# Reading a nanobody interface on a DUF6966 protein

The target was a DUF6966 domain-containing protein from Arthrobacter, possibly just one domain of it. All structures and binding outcomes here came from computation, not experiment.

Target sequence: MGKLKWRVLFPWRGNSRARRRVELMTDLSQLNRLLDDCDVRHWPSWASQGLVLLESDEPRGLSHIRRAYGGMGSLNDVILSVRNGHRLAVEDEKAVNDQFRALCSLVYDHTVWLQEDLEGMRLR

Starting nanobody, numbered sequentially along its chain: EVQLVESGGGLVQTGDSLRLSCAASGSLSGVNYMAWFRQAPGKQRELVARVSRRGNINYADFAKVRFTISRDTAKQTVYLQMSSLRPEDTAVYYCAVGIDLRFYWGQGTQVTVSS

In silico complex, binder last:
């Protein structure tokens, strides 16, 4: 007899879900702006596509976002630096990378939560 | 409010080139980037290329070699030069501006590439 996940059985998760979706889109938009301001290649395209998909086809948007985390020269491997050709002041490198890591973590956490919520809603 | 008008689409043959234009009217204040997206029948709208307010250009993987985005800031116009067109490039091409969490879209211009 398999375990039934509690989040499927409690309707108040709908409000929590809507909040997390807005938080995800907000954090992803902020991440996209940070990447653009540093002249990062590739990742702003990924972020923009993710935002559009989240509006039009959320499950595909969540999969698109999560695919950036691991196994493919992942988003987590990016280091923002003047040496790597990015636009930022050398003295700001630590602070900018701390912000970048925080946003990446928030985006990942919201994406995983929303994806697991979708999977829980489909167990029946 | 920003209004976007695309032009330059049409029916072409495999291997041909096309240049799409997107003219923006109204204020671009607050715009993070201008972009081209495309949507083929039965598929999701996908990014082709984008240019940020500071001029940072990014492409989707499929577009990197064959497509070039550029802009004329004086005319508030963004272009998409498409080369070596293939039947799989057949789609409605949309101009978009990204403002915070929202996209504002043009009406689209049809590109059809025959084999």
């Amino acid at each position: 007899m398999g375990k039934l996940k509690w989040r499927v059985l409690f309707p108040w998760r709908g409000n929590s879900r809507a909040r997390r979706r807005v938080e995800l889109m907000t954090d992803l938009s902020q991440l996209n702006r940070l990447l653009d301001d540093c002249d990062v290649r590739h990742w702003p395209s990924w972020a923009s596509q993710g935002l559009v998909l989240l509006e039009s086809d959320e499950p595909r948007g969540l999969s698109h976002i999560r695919r950036a985390y691991g196994g493919m020269g992942s988003l987590n491997d990016v280091i923002l630096s003047v040496r790597n050709g990015h636009r930022l002041a050398v003295e700001d490198e630590k602070a900018v990378n701390d912000q970048f890591r925080a946003l990446c973590s928030l985006v990942y956490d919201h994406t995983v939560w929303l994806q697991e919520d979708l999977e829980g809603m489909r167990l029946r | 409010e920003v209004q976007l008008v695309e032009s330059g689409g049409g029916l072409v043959q495999t291997g041909d080139s096309l240049r799409l234009s997107c003219a923006a009217s109204g204020s671009l204040s607050g715009v993070n980037y201008m972009a081209w997206f495309r949507q083929a029948p039965g598929k999701q709208r996908e990014l082709v290329a984008r240019v940020s307010r500071r001029g940072n250009i990014n492409y989707a993987d499929f577009a990197k070699v064959r497509f070039t985005i550029s802009r004329d800031t004086a005319k508030q116009t963004v272009y998409l030069q498409m080369s070596s067109l293939r039947p799989e490039d057949t789609a409605v091409y949309y101009c978009a501006v990204g403002i915070d969490l929202r996209f504002y879209w043009g009406q689209g211009t049809q590109v059809t590439v025959s084999s």

The nanobody lay against a largely helical surface. Its CDR2 arginines 50, 53 and 54 formed salt bridges with target Asp36 or Asp37, while CDR1 and CDR3 reached target Arg33. Binder Phe37, Phe103 and Trp105 gathered around target Val52, and the framework also met target Gln49 and Asp57.

## 1. Tyr33 to Gly and Ser52 to His

Binder Tyr33 packed against target Ser48 and hydrogen-bonded to it, while binder Ser52 rested on target Asp36. Relative to the starting design, the pair greatly weakened the predicted association. No reliable pose emerged. Removing a ring may have left a gap, or histidine may have crowded Asp36; the effects could not be separated.

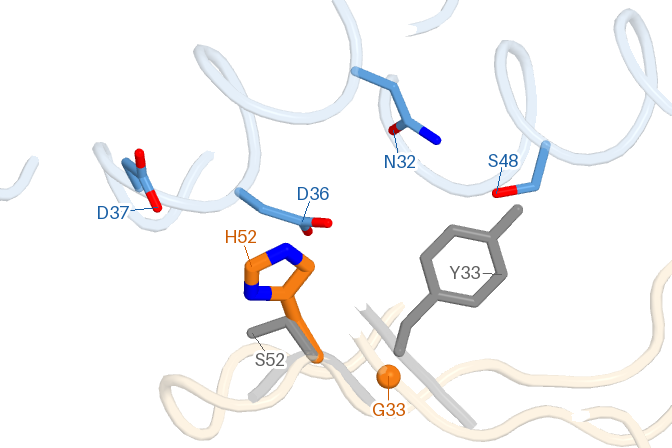
Tyr33 to Gly and Ser52 to His, overlaid on the earlier pose near target Asp36 and Ser48, with old side chains gray, new ones orange and target residues blue. Each close-up shows one of several predicted models, with close polar atoms joined by dashes; the text follows the consensus of the predictions, so the two can differ.

## 2. Arg53 to Tyr

Binder Arg53 formed a salt bridge with target Asp37. Introduced into this binder, tyrosine was a major setback for predicted binding. The variant could not be placed with confidence, perhaps because a neutral, rigid ring suited this acidic patch less than a flexible cation did.

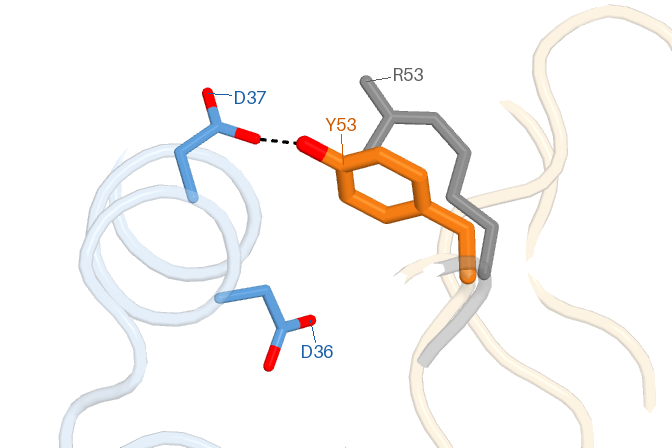
Arg53 to Tyr beside target Asp36 and Asp37.

## 3. Arg50 to Leu

Binder Arg50 paired with target Asp36, packed on Pro44 and hydrogen-bonded to Ser48. Leucine appeared highly unfavorable to modelled binding. The pose became uncertain, plausibly because a short hydrocarbon side chain could replace neither polar interaction.

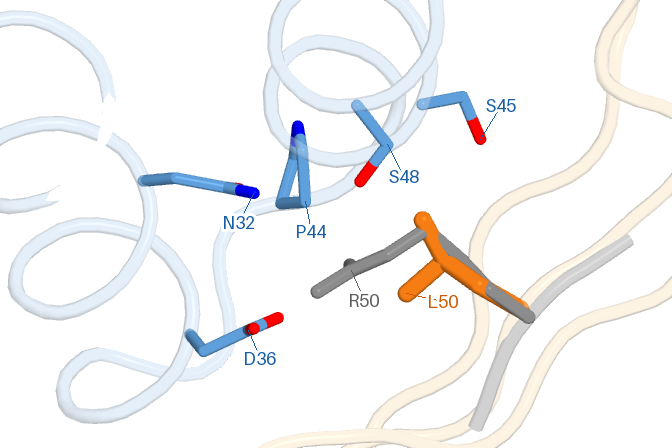
Arg50 to Leu, overlaid on the earlier pose near target Asp36, Pro44 and Ser48.

## 4. Asn32 to Asp

In CDR1, binder Asn32 hydrogen-bonded to target Arg33. Aspartate strengthened predicted binding and gave a new running best. The hydrogen bond became a salt bridge, so the likely benefit was a complementary charge with almost no change in shape.

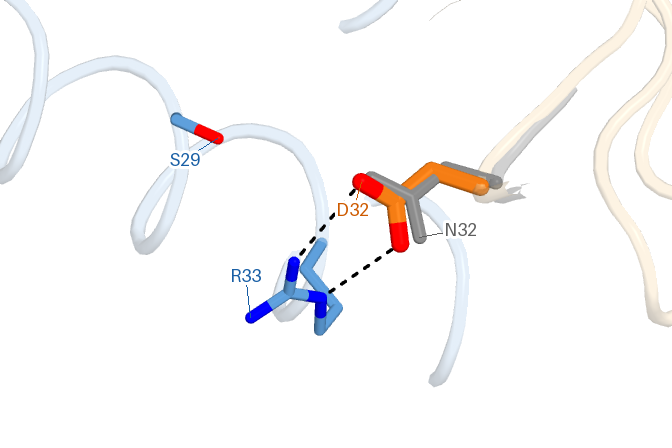
Asn32 to Asp near target Ser29 and Arg33.

## 5. Ile99 to Gln and Phe103 to Met

In CDR3, Ile99 had no stable target contact, while Phe103 packed on target Leu51 and Val52. Relative to the running best, the pair strengthened the computed association, and both were kept.

Gln99 likewise made no stable contact, and Met103 retained only Val52. Binder Leu101 gained packing on target Ser29, while binder Tyr33 lost its contacts with Ser48 and Asp100 its backbone bond to Ser29. The loop may have settled differently, but this variant alone could not credit either substitution.

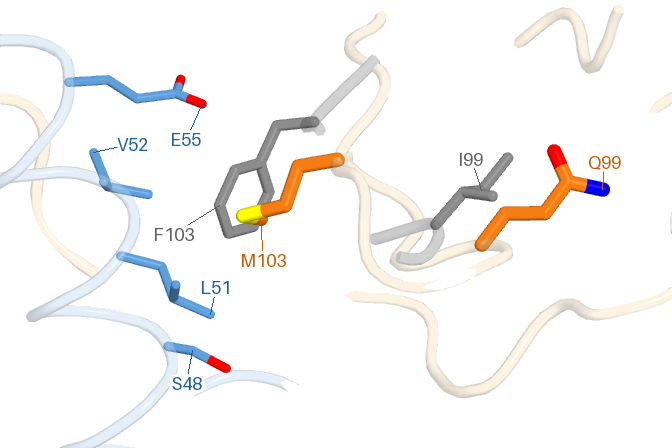
Ile99 to Gln and Phe103 to Met with target Leu51 and Val52.

## 6. Tyr104 to Phe

Binder Tyr104 had no lasting contact with the target. Removing its hydroxyl was an improvement for predicted binding, and Phe104 joined the running best. It made no lasting contact either, and binder Arg54 stopped packing on target Arg87. The contacts did not explain the gain.

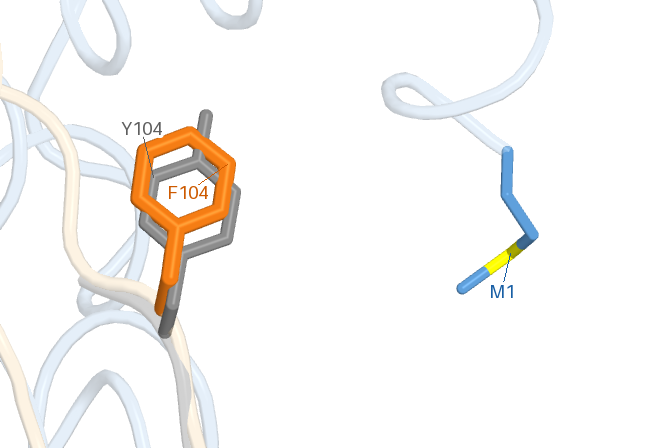
Tyr104 to Phe with target Met1.

## 7. Met103 to Phe

Binder Met103 lay against target Val52. Restoring phenylalanine in the running best seemed unfavorable to computed binding. The ring regained target Leu51, and binder Tyr33 recovered Ser48, but binder Gln44, Arg45 and Leu101 lost contacts with target Ser56, Val52 and Ser29, respectively. This reversal supported methionine itself, whose flexibility perhaps allowed a better overall fit.

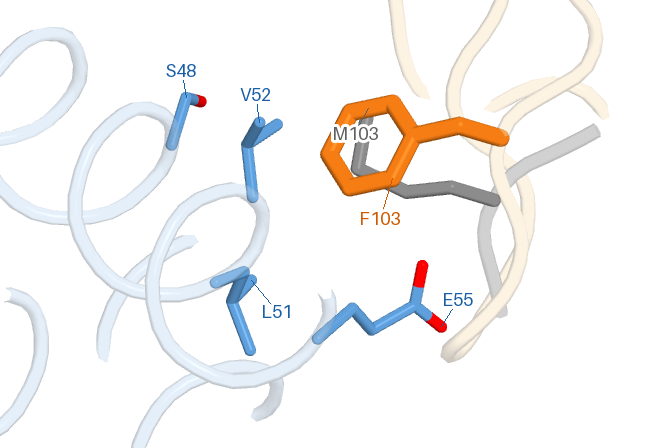
Met103 to Phe beside target Leu51 and Val52.

## 8. Tyr33 to Phe and Arg50 to Gln

Binder Tyr33 now only grazed target Asn32, Asp36 and Ser48, while Arg50 still engaged Asp36, Pro44 and Ser48. Together the substitutions sharply weakened predicted binding, leaving no dependable pose. As with leucine, losing the charge at position 50 was a plausible cause, although the missing tyrosine hydroxyl could have contributed.

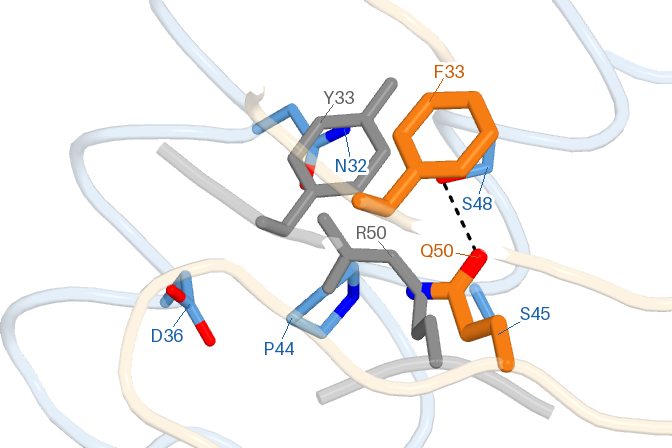
Tyr33 to Phe and Arg50 to Gln near target Asp36, Pro44 and Ser48.

## 9. Leu101 to Pro

Binder Leu101 packed on target Ser29 and Gln30. Relative to the running best, proline strengthened the modelled association and was carried forward. It packed on target Met25 instead; binder Tyr33 regained its hold on Ser48 and Asp32 added packing on Arg33, although binder Arg45 left Val52. Proline restricts the backbone and may have held CDR3 in a suitable shape.

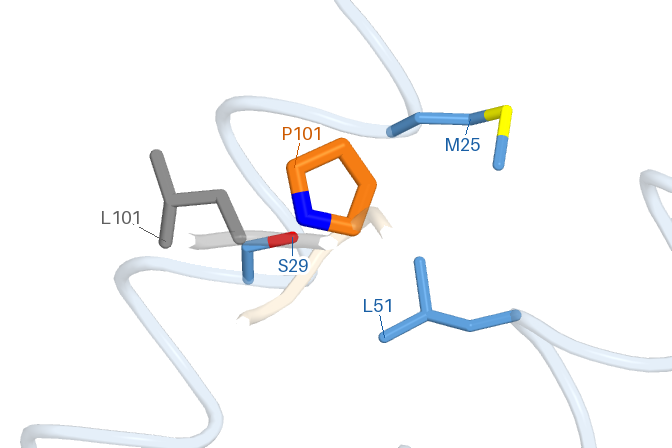
Leu101 to Pro near target Met25 and Ser29, with the old binder overlaid on the new pose.

## 10. Asp32 to Asn and Asp100 to Leu

Binder Asp32 formed a salt bridge with target Arg33. Binder Asp100 packed on target Ser29 and Leu51, hydrogen-bonded to target Asn32 and made a backbone hydrogen bond with Arg33. The double substitution was a severe setback for predicted binding.

The new asparagine merely brushed target Arg33 and Asp36, and Leu100 packed on target Ser29 and Asn32 without hydrogen bonding. Binder Tyr33, Asn58 and Tyr59 also lost contacts. Losing the salt bridge probably mattered, given variant 4, but leucine's share was unknown.

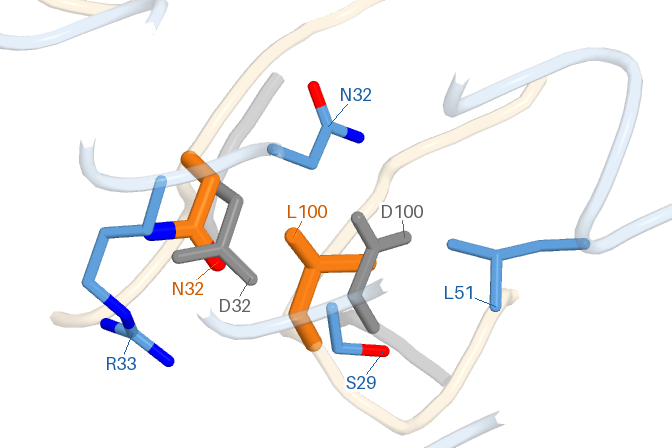
Asp32 to Asn and Asp100 to Leu near target Ser29, Asn32 and Arg33.

## 11. Arg54 to Phe

Binder Arg54 now sat near the like-charged target Arg87. Phenylalanine appeared unfavorable to predicted binding. It packed on target Asp37 and Arg87, but neighboring binder Asn56 traded its hydrogen bonds to the Asp36 side chain and Val40 backbone for ones to the Asp36 backbone and Arg87. That disturbance, or losing a cation near the acidic patch, may have outweighed any relief from repulsion.

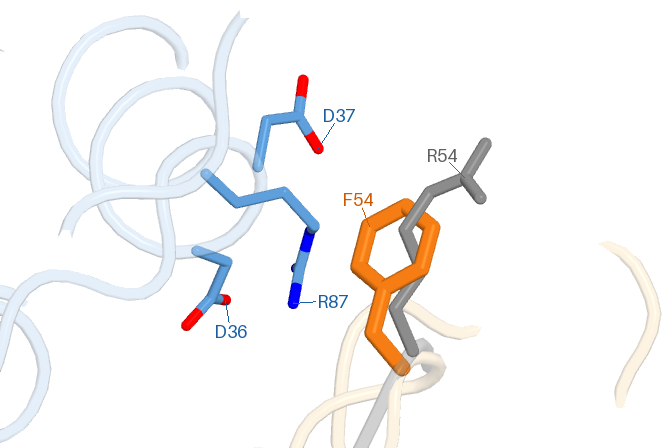
Arg54 to Phe beside target Asp37 and Arg87.

## 12. Asn58 to Gly and Asp100 to Asn

Binder Asn58 packed on target Arg41 and Pro44 and hydrogen-bonded to the His42 backbone; Asp100 touched target Ser29, Asn32, Arg33 and Leu51. The pair weakened computed binding. Gly58 only skimmed target Ser45, Asn100 kept just Ser29, and binder Tyr59 lost its backbone bond to Ser45. A looser grip on the target loop was one possible cause, though neither substitution was isolated.

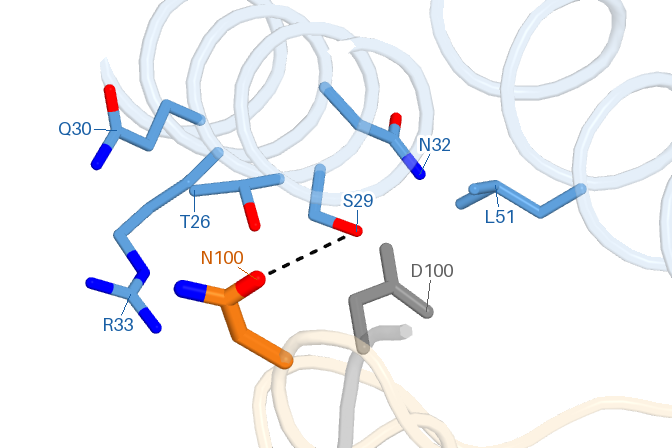
Asp100 to Asn near target Ser29, Asn32, Arg33 and Leu51.

## 13. Arg53 to Lys

By this stage, binder Arg53 had no persistent target contact. Relative to the running best, lysine left the predicted association essentially unaltered and was not adopted. It also lacked a persistent contact. Set beside the earlier tyrosine, this suggested that a flexible positive side chain sufficed without a fixed salt bridge.

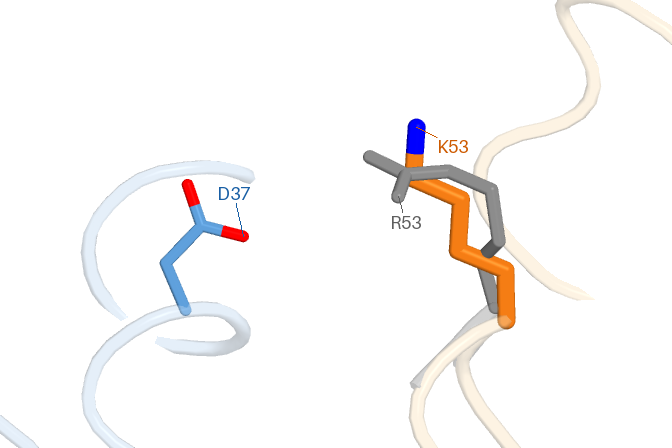
Arg53 to Lys near target Asp37.

## 14. Asp100 to Gly

Binder Asp100 packed on target Ser29 and Leu51 and hydrogen-bonded with target Asn32 and Arg33. Glycine was a roughly neutral change for modelled binding, so aspartate stayed. Gly100 scarcely reached Ser29, though binder Pro101 now packed there. The aspartate side chain therefore seemed dispensable, pointing toward the partner substitutions in variants 10 and 12 without clearing Leu100 or Asn100.

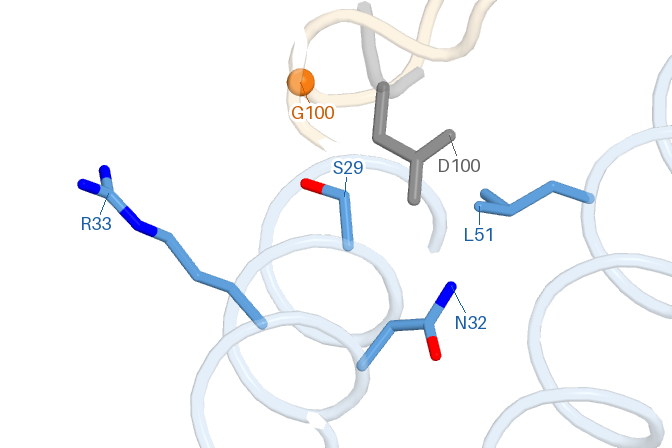
Asp100 to Gly near target Ser29, Asn32, Arg33 and Leu51.

## 15. Asn58 to Arg

Binder Asn58 lay against target Arg41 and Pro44, bonded to the His42 backbone. Arginine seemed strongly unfavorable to predicted binding, and no trustworthy pose was found. Its length may have been hard to accommodate, and its charge may have repelled Arg41.

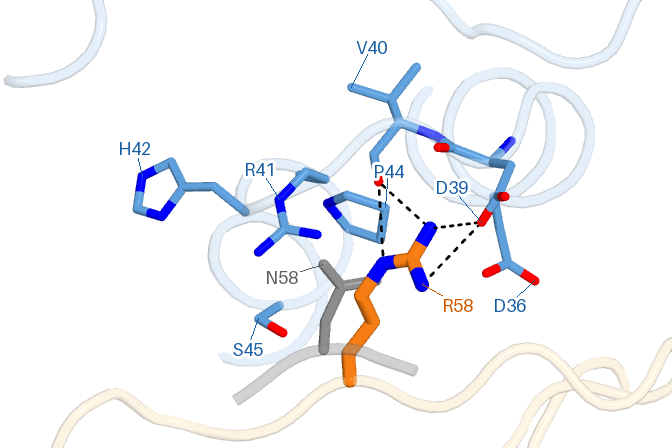
Asn58 to Arg beside target Arg41, His42 and Pro44.

## 16. Tyr33 to Phe

Binder Tyr33 packed on target Ser48 and hydrogen-bonded to it. Phenylalanine alone weakened predicted binding. The ring hardly touched Ser48, and binder Asp100 lost its hydrogen bonds, although binder Arg53 regained its salt bridge with Asp37. The hydroxyl probably helped seat the ring. The larger loss in variant 8 hinted that Gln50 had added harm, though the backgrounds differed.

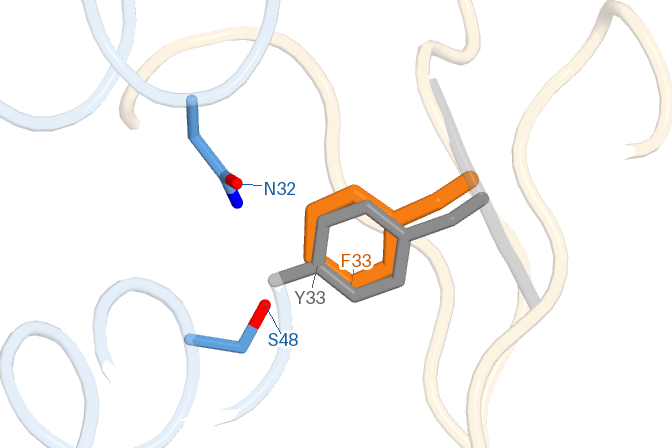
Tyr33 to Phe near target Asn32 and Ser48.

## 17. Asn58 to Phe

The amide-bearing binder Asn58 met target Arg41, His42 and Pro44. Relative to the running best, phenylalanine greatly weakened the computed association, and the pose could not be established. Since uncharged bulk fared as badly as arginine, the site probably required a compact hydrogen-bonding group.

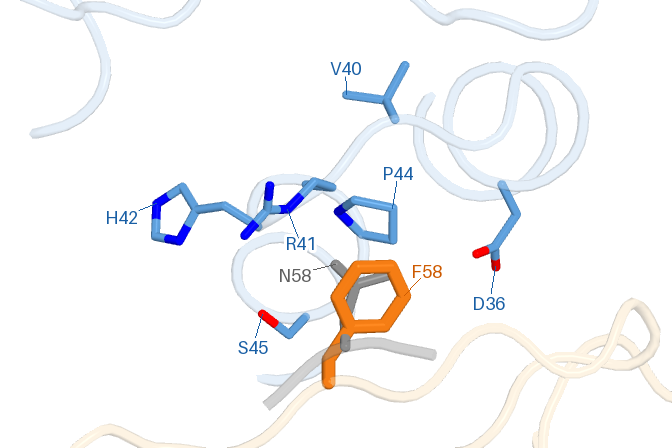
Asn58 to Phe beside target Arg41, His42 and Pro44.

## What this target wants

The best design was variant 9, carrying Asp32, Gln99, Pro101, Met103 and Phe104. Its interface was modelled with confidence, and its predicted binding was far better than that of the start.

Final sequence: EVQLVESGGGLVQTGDSLRLSCAASGSLSGVDYMAWFRQAPGKQRELVARVSRRGNINYADFAKVRFTISRDTAKQTVYLQMSSLRPEDTAVYYCAVGQDPRMFWGQGTQVTVSS

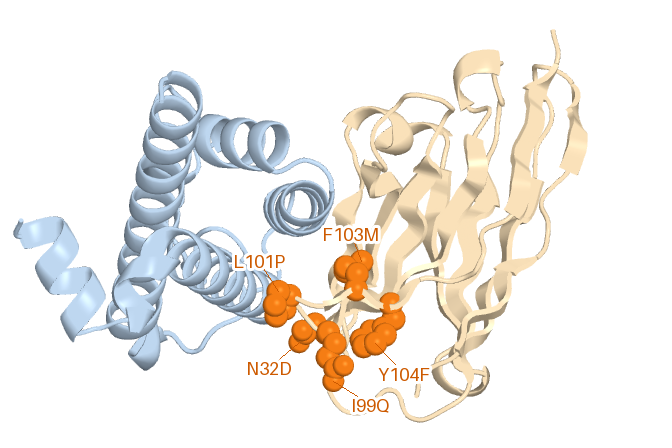
The final complex, with the target pale blue, the binder pale orange and side chains differing from the start as orange spheres.

The predictions favored a polar core: binder Arg50 against target Asp36, Asp32 against target Arg33, Tyr33 hydrogen-bonded to target Ser48, and compact Asn58 at the target His42 backbone. Around it, they favored Pro101 on target Met25 and flexible Met103 on target Val52, alongside the untested framework contacts. Binder position 53 accepted either arginine or lysine, and position 100 tolerated glycine. Phe104 helped for unclear reasons, and Gln99 was never assessed alone.

The predictions argued against neutralizing binder positions 32 or 50, removing the Tyr33 hydroxyl, enlarging residue 58, or placing aromatic rings at 53, 54 or 103.